# Designing a minibinder for a DinB-like protein

The target is a DinB-like domain-containing protein from Bacteroidota.

Target sequence: METTFQIWDTSRRIYLNFLDTYSLEQLNKVPEGFSNNLIWNIAHVIVSQQKLVYTLSGLPVNISQQMIEKYQNGTKPQEFVSNEEVLEIKKMLFSTLEKTMLDFNAGIFNTFNPYQTKTGFHIANLQNAFEFNNYHEGIHLGIMMQIKKFV

Starting binder sequence: DDDFFDFDFENLGEGEWKGILEFLYDFDESFREFARENGITLEDIMDNMDADELKEFFIAFMRDFARRNQ

A model of the two together, with the target as the first chain:
Amino acid sequence: METTFQIWDTSRRIYLNFLDTYSLEQLNKVPEGFSNNLIWNIAHVIVSQQKLVYTLSGLPVNISQQMIEKYQNGTKPQEFVSNEEVLEIKKMLFSTLEKTMLDFNAGIFNTFNPYQTKTGFHIANLQNAFEFNNYHEGIHLGIMMQIKKFV
Amino acid sequence: DDDFFDFDFENLGEGEWKGILEFLYDFDESFREFARENGITLEDIMDNMDADELKEFFIAFMRDFARRNQ
């Protein structure tokens, strides 16, 4: 678990750096040949982590329903994301990491509902959920590394 | 739909697929081995495959990875 959490912390710091590096217009741009943008990918990994760790543990997520509806799997950018919303997403990158670590150390994750992805991952327990989250955040980092070339 | 964590294959463009596969090529030794076994180079991924080919290669890798790790 120690290495898994270190990788996740590093992933979130890389994600935060995107928000600090690119302008509001760049974060919102959907380049030619793409279906989404930088800000969507960043918000999407926040939503996904909350579902992987909290929803699969039978616990309420720590993000709003509006956040879920805008950025969950199967969505794409519809409207320009304001600077105010970008700042809220920036806060959530860090706050969800901190909240998750506090809750993990407090021992509140007592039950887990296994999940089988269509791509063949079996998420059998909380450890698997953290491991899959790192993989998932890596995949979306790969997407962002291509998007950034064209913004 | 109740699919929490599958990749939305129908909503990803060529750019996203290149990003995914370049990342895997750079950071996932299992993916590099799979690409080598199939005769697919990084140049192929970045320059010589269309969106459908990239997607199909990703799906093939995921299924192979899952199968070997069960």
């Amino acid at each position: 678990m120690e290495t898994t959490f270190q990788i996740w912390d590093t992933s979130r710091r890389i994600y935060l750096n995107f928000l600090d590096t690119y302008s509001l217009e760049q974060l919102n741009k959907v380049p030619e040949g793409f279906s989404n943008n930088l800000i969507w990918n960043i918000a999407h990994v926040i939503v996904s982590q909350q579902k992987l760790v909290y929803t699969l543990s039978g616990l309420p997520v720590n993000i709003s329903q509006q956040m879920i509806e805008k950025y969950q799997n199967g969505t794409k950018p519809q409207e320009f994301v304001s600077n105010e919303e970008v700042l809220e997403i920036k806060k959530m990158l860090f706050s969800t990491l901190e909240k998750t670590m506090l809750d993990f150390n407090a021992g509140i994750f007592n039950t887990f509902n296994p999940y089988q992805t269509k791509t063949g991952f079996h998420i059998a327990n909380l450890q698997n959920a953290f491991e899959f989250n790192n993989y998932h955040e890596g995949i979306h980092l790969g997407i962002m590394m291509q998007i950034k070339k064209f913004v | 739909d109740d699919d929490f964590f599958d990749f939305d294959f129908e909503n990803l463009g060529e750019g996203e697929w290149k990003g995914i596969l370049e990342f895997l090529y750079d950071f996932d030794e299992s993916f590099r081995e799979f690409a080598r076994e199939n005769g697919i180079t990084l140049e192929d991924i970045m320059d010589n495959m269309d969106a459908d080919e990239l997607k199909e290669f990703f799906i093939a890798f995921m299924r192979d990875f899952a199968r070997r790790n069960q």

Every structure and binding outcome here is a computed prediction, and nothing has been measured in an assay.

1. The starting design is our baseline. Its G15, in the first helix, makes a backbone hydrogen bond with the target's G33. Is G15->P likely to strengthen binding? No, it probably weakens it, and the baseline stays. The candidate cannot be placed on the target with confidence. Proline restricts the backbone and has no amide hydrogen to donate, either of which could disrupt a close meeting of two backbones.

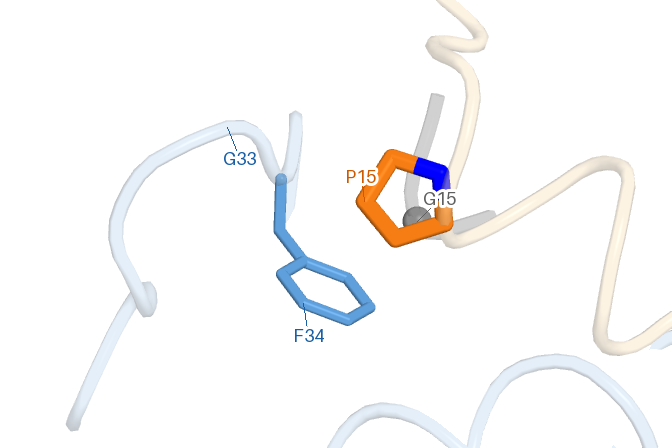
G15->P beside the target's G33 and F34, with the old side chain in gray, the new one in orange and the target's residues in blue. Throughout, dashed lines are the polar contacts of just the one model drawn; a bond that most other predictions lack is treated as absent in the text.

2. Further along that helix, the binder's I20 rests against the target's I139 and I143. Does I20->A weaken the interaction? No, it is predicted to tighten, and this candidate becomes the baseline. Alanine only grazes the target's I139, G142 and I143, while the binder's F23 gains contact with I139. A few contacts are lost, including a salt bridge from the binder's E22 to the target's K149. Isoleucine may have been too bulky to let the two helices settle together.

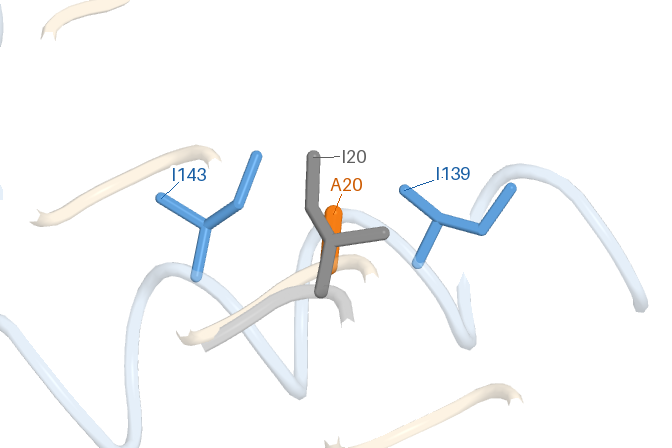
I20->A with the target's I139 and I143.

3. In the binder's N-terminal loop, D3 now brushes the target's N73, Y115 and K118. True or false: D3->S strengthens binding. False; predicted binding is essentially unchanged, so we keep aspartate. Serine forms hydrogen bonds to the target's N73 and Y115, but through its backbone, which may be why the choice of side chain matters little.

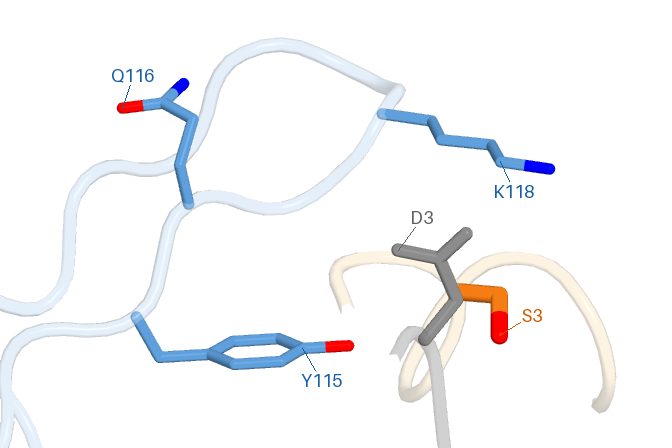
D3->S near the target's Y115, Q116 and K118.

4. Next door, the binder's F4 lies against the target's K51 and makes a backbone hydrogen bond to Y115. Would F4->W be expected to raise or lower binding relative to the baseline? Neither, most likely, and it is not adopted. Tryptophan keeps the K51 contact and reaches the target's T55, but the bond to Y115 is gone. The site seems to have room for a larger ring without rewarding it.

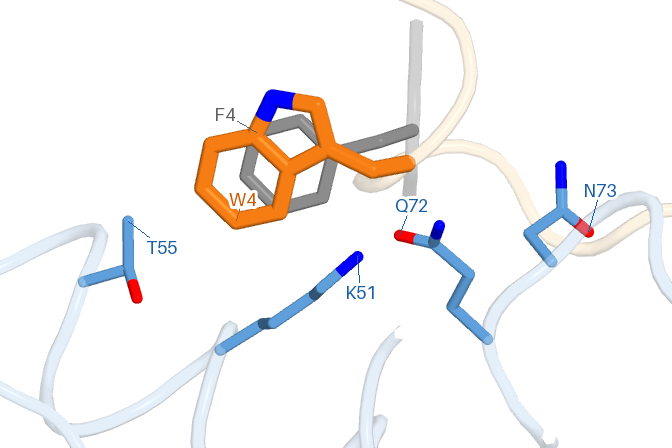
F4->W among the target's K51, T55, Q72 and N73.

5. F65, in the binder's fourth helix, has no consistent contact with the target. Is F65->K likely to strengthen binding? Yes, the predicted gain is large, and K65 joins the baseline. Lysine lies against the target's F121 and Y135, and the binder's F7 now reaches F121 too. Lysine's long, flexible chain can cover aromatic surface while leaving its charge near water or a ring face, which plausibly suits this spot better than a rigid ring.

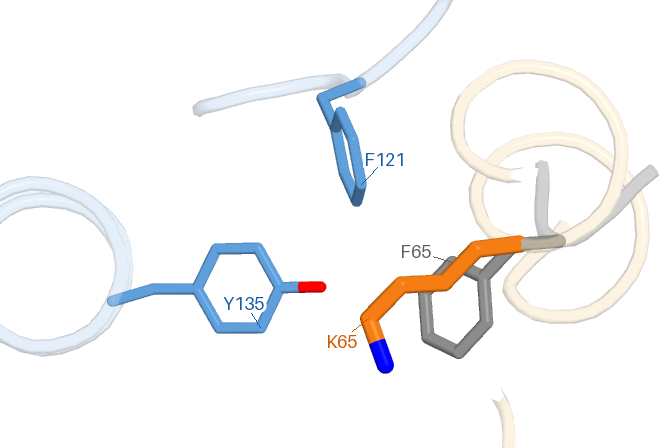
F65->K with the target's F121 and Y135.

6. The binder's F23 sits against the target's G138 and I139, its loop residue D28 hydrogen bonds to the target's Y135, and its terminal Q70 makes no lasting contact. Does F23->Y + D28->N + Q70->W weaken the interaction? Yes, it is predicted to be much weaker, and the baseline is retained. Y23 adds the target's G142 and W70 reaches F121 and Y135, but N28 loses the hydrogen bond, and the binder's F7 and K65 both leave F121. The lost bond could be responsible, or tryptophan could be displacing lysine. With three substitutions at once, we cannot tell.

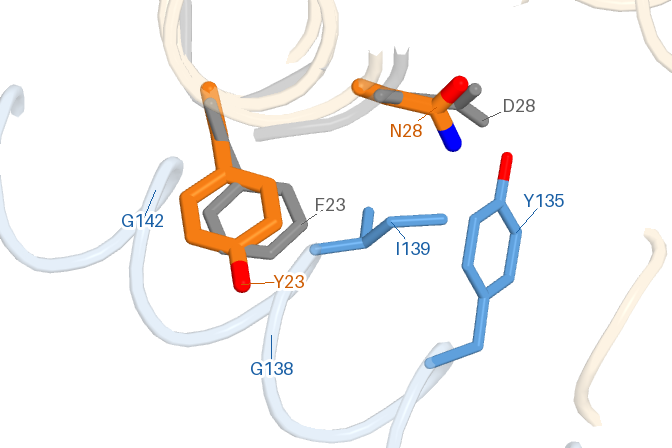
F23->Y + D28->N with the target's Y135, G138, I139 and G142.

7. In the current baseline, the binder's F4 leans on the target's K51 and L56. True or false: F4->L strengthens binding. False; the prediction hardly moves, and phenylalanine stays. Leucine only skims the target's K51, N73 and Y115. With larger and smaller replacements both tolerated, this side chain appears to contribute little.

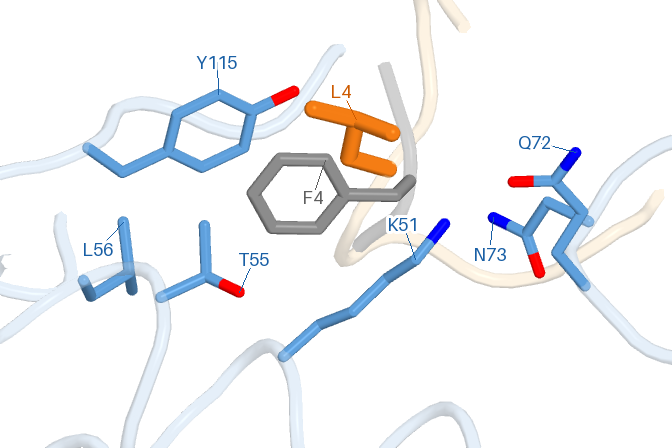
F4->L near the target's K51, T55, L56, N73 and Y115.

8. M62, in the binder's fourth helix, nestles against the target's T119, F121 and Y135. Should we expect M62->F to raise or lower binding? Lower it, most likely, so methionine is kept. Phenylalanine touches the same target residues, but the binder's F7 loses contact with the target's F121, F132 and Y135. A stiff ring may crowd F7 where methionine can bend around it.

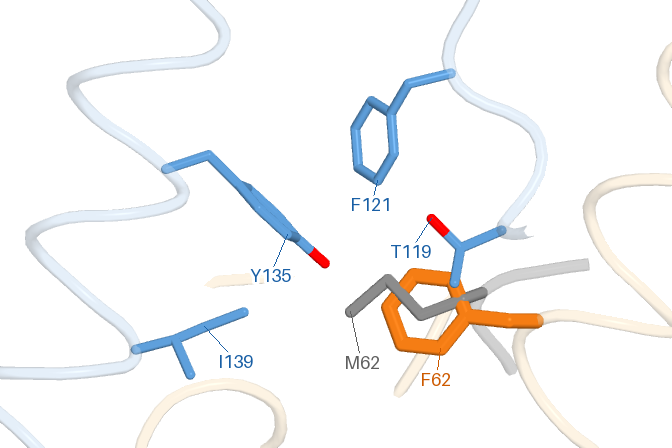
M62->F among the target's T119, F121, Y135 and I139.

9. Starting again from the binder's M62 and its contacts with the target's T119, F121 and Y135, is M62->L likely to strengthen binding? No, it probably weakens it, and the baseline holds. Leucine keeps T119 and F121 but misses Y135, as does the binder's K65. Since both a ring and a branched chain fall short, the site seems to need methionine's slender, flexible shape as well as its hydrophobicity.

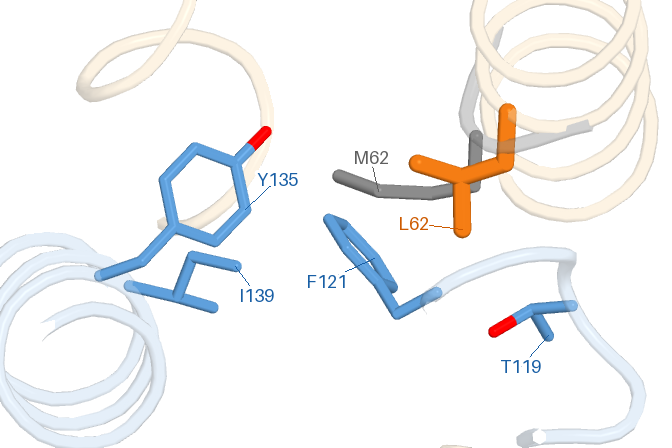
M62->L among the target's T119, F121, Y135 and I139.

10. The binder's D3 now lies against the target's K118 and forms a salt bridge with it. Does D3->E weaken the interaction? No, the modelled interaction is essentially unaffected, and we carry on with aspartate. Glutamate preserves the salt bridge and adds a backbone hydrogen bond to the target's N73. Uncharged serine was also neutral in an earlier baseline, which suggests that this position is forgiving.

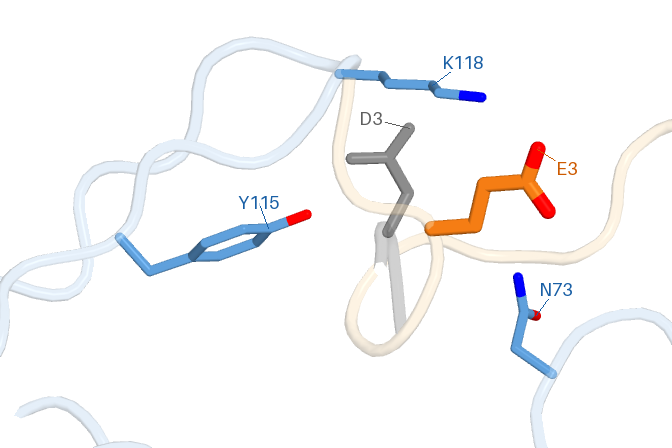
D3->E with the target's N73, Y115 and K118.

11. F61, in the binder's fourth helix, makes only glancing contact with the target's Y135. True or false: F61->I strengthens binding. False; predicted binding gets much weaker, and the substitution is dropped. Isoleucine has no stable target contact, and the binder's F7 comes away from the target's F121 and Y135. The loss of one light touch hardly explains so large a change. The ring may support the binder's own fold, and isoleucine, branched close to the backbone, may fit the helix poorly.

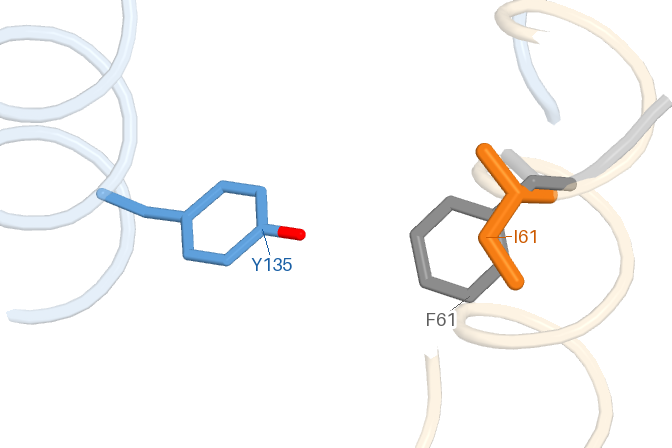
F61->I near the target's Y135.

12. One turn earlier, the binder's F58 presses against the target's I139. Would F58->Y be expected to raise or lower binding? Lower it, and by a lot, so the baseline is unchanged. Tyrosine hydrogen bonds to the target's Y135 in place of the I139 contact, while the binder's D6 loses its backbone bond to the target's N73 and its contact with T117. The added hydroxyl probably fits badly in these hydrophobic surroundings, even with a partner available.

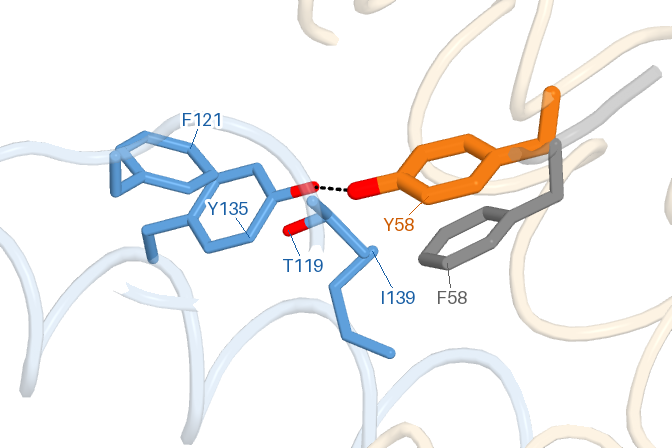
F58->Y among the target's T119, F121, Y135 and I139.

13. The binder's A20 sits in light contact with the target's I139, G142 and I143. Is A20->Q likely to strengthen binding? No, it probably weakens it sharply, and alanine remains. No reliable bound arrangement emerges, so there are no new contacts to read. Alanine has now outdone both isoleucine and glutamine, which points to a tight space. Glutamine would also bring a polar group into a hydrophobic patch.

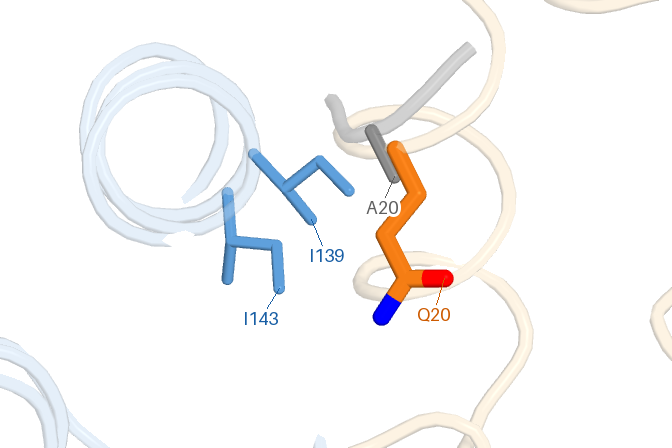
A20->Q with the target's I139 and I143.

14. The binder's D28 hydrogen bonds to the target's Y135, its F61 grazes the same tyrosine, and its R63, in the fourth helix, lies against the target's T119. Does D28->L + F61->M + R63->G weaken the interaction? Yes, the prediction is far worse, and none of the three is kept. The modelled complex is too uncertain to interpret. Leucine cannot make aspartate's hydrogen bond, methionine removes a ring, and glycine tends to destabilize helices, so any of them could contribute.

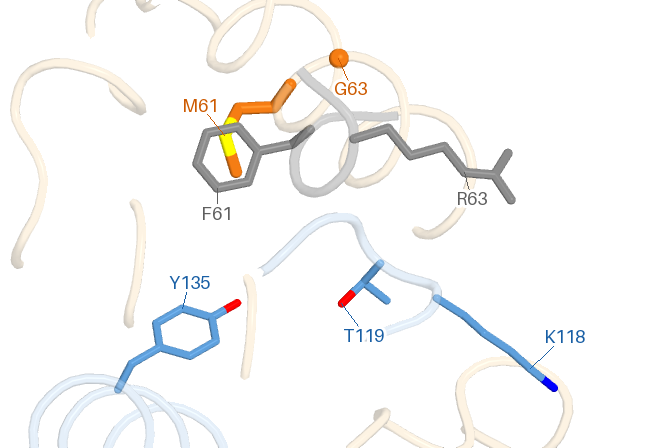
R63->G + F61->M near the target's K118, T119 and Y135.

15. At the binder's C-terminus, Q70 has no regular partner on the target. True or false: Q70->R strengthens binding. False; computed binding is about the same, and glutamine stays. Arginine just reaches the target's Q116 and G120, probably too loosely to matter. The binder's F7 also loses the target's F121, so that loss alone need not signal a weaker design.

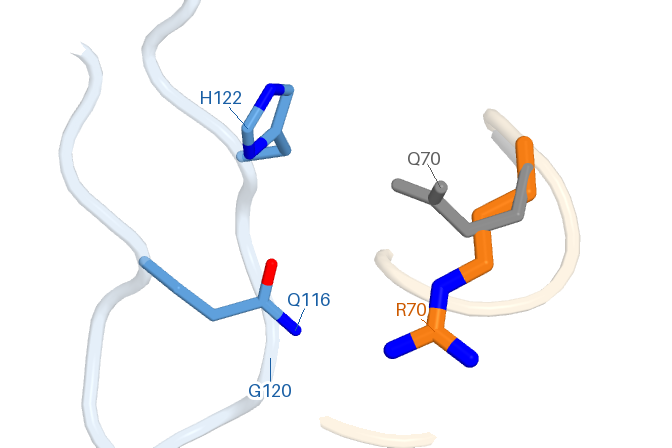
Q70->R near the target's Q116, G120 and H122.

16. In the binder's N-terminal loop, D2 brushes the target's Y115 and F5 fits against K51, L52, L56 and Y115, while in the fourth helix F61 skims the target's Y135. Would D2->I + F5->L + F61->L be expected to raise or lower binding? Lower it substantially, so the candidate is set aside. I2 gains contact with the target's T55, L56 and Y115, plus a backbone bond to Y115, and L5 keeps all of phenylalanine's partners. L61 makes no dependable target contact. Position 61 is the natural suspect, since every candidate lacking its ring has fared much worse, though this combination cannot isolate it.

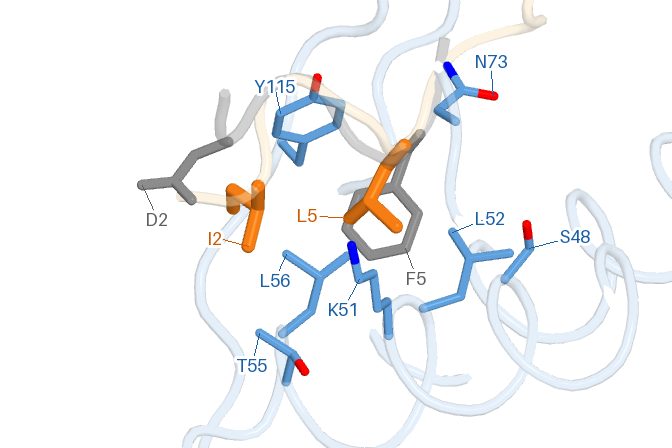
F5->L + D2->I near the target's K51, L52, T55, L56 and Y115.

17. The binder's F4 touches the target's K51 and L56, its F5 meets K51, L52, L56 and Y115, and its F23 covers G138 and I139. Is F4->M + F5->V + F23->W likely to strengthen binding? Yes, likely, and all three enter the baseline. M4 makes only faint contacts, and V5 keeps the same partners as phenylalanine. W23 spreads across the target's Y135, G138, I139 and G142 and hydrogen bonds to the backbone of G138. Glycines leave a flat stretch of helix that could suit a broad ring, but no candidate tests tryptophan alone, so the credit belongs to the set.

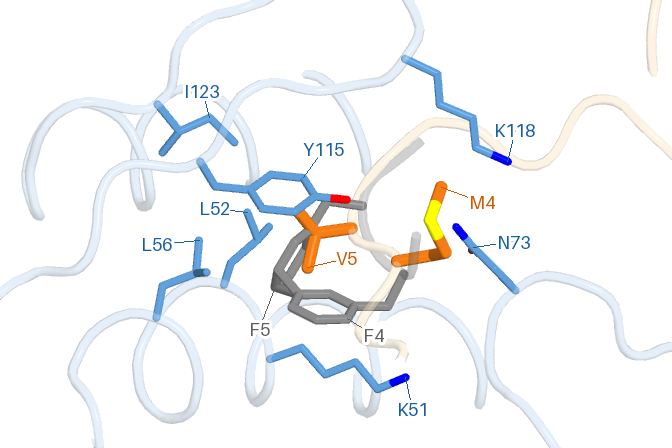
F5->V + F4->M near the target's K51, L52, L56, N73 and Y115.

18. E16, in the binder's first helix, touches the target's F34, S35, N36 and I143 and hydrogen bonds to the backbone of S35 and N36. Does E16->N weaken the interaction? No, it is predicted to be essentially unaffected, and glutamate is retained. Asparagine still meets F34 and I143 and forms its own hydrogen bonds with S35 and N36. This target loop seems to accept a polar partner with or without a charge.

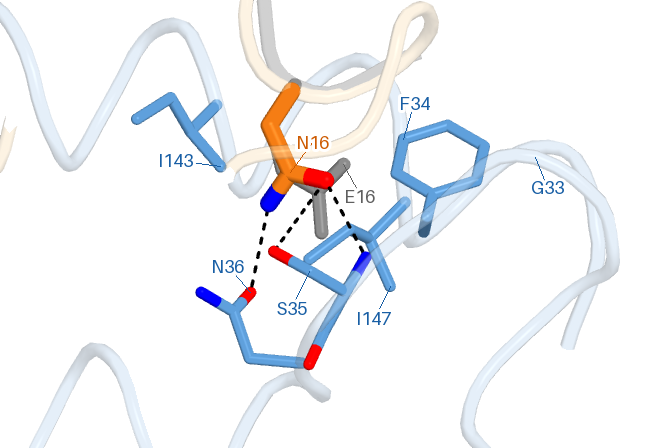
E16->N among the target's F34, S35, N36 and I143.

The best design is candidate 17, which carries F4->M + F5->V + I20->A + F23->W + F65->K. It is predicted to bind far better than the starting design, and its interface is modelled with confidence.

Final binder sequence: DDDMVDFDFENLGEGEWKGALEWLYDFDESFREFARENGITLEDIMDNMDADELKEFFIAFMRDKARRNQ

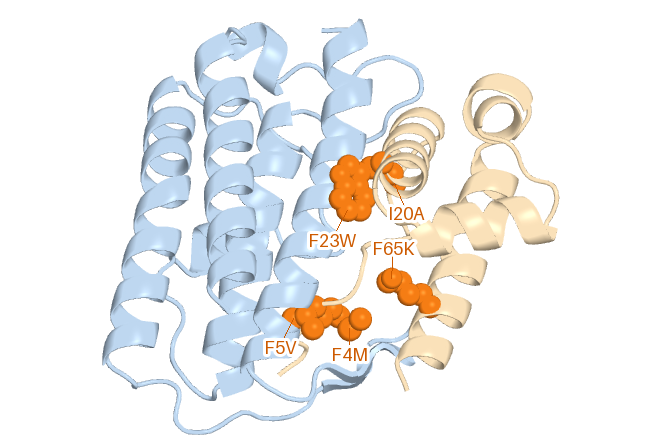
The final complex, with the target in pale blue, the binder in pale orange and the side chains that differ from the start as orange spheres.

So what does this target want from a binder? The predictions favor a close fit along the target helix running from Y135 to I143. Binder position 20 does best with a small side chain, alanine. Tryptophan at 23 covers the target's glycines, though its support comes only from a combined change. Around the target's T119, F121, Y135 and I139, the predictions favor phenylalanine at binder position 58, flexible methionine at 62 and lysine at 65, with phenylalanine at 61 possibly supporting the fold.

The binder's F7 and L24 add hydrophobic contact in the model, and its D6 hydrogen bonds to the target's N73, K118 and T119, but none of these was varied. The binder's D28 looks worth keeping for its bond to Y135, although it was only replaced in combinations. Against the target's loop from G33 to N36, the predictions favor glycine at binder position 15 and accept glutamate or asparagine at 16. Valine at 5 is enough to reach the target's L52, L56 and Y115, and binder positions 3, 4 and 70 tolerate the single substitutions tried.

The predictions argue against proline at binder position 15, bulk at 20, a hydroxyl at 58, loss of the ring at 61, and a rigid or branched side chain at 62. Extra contacts alone are a poor guide, since several candidates gain them and are still predicted to bind no better, or much worse.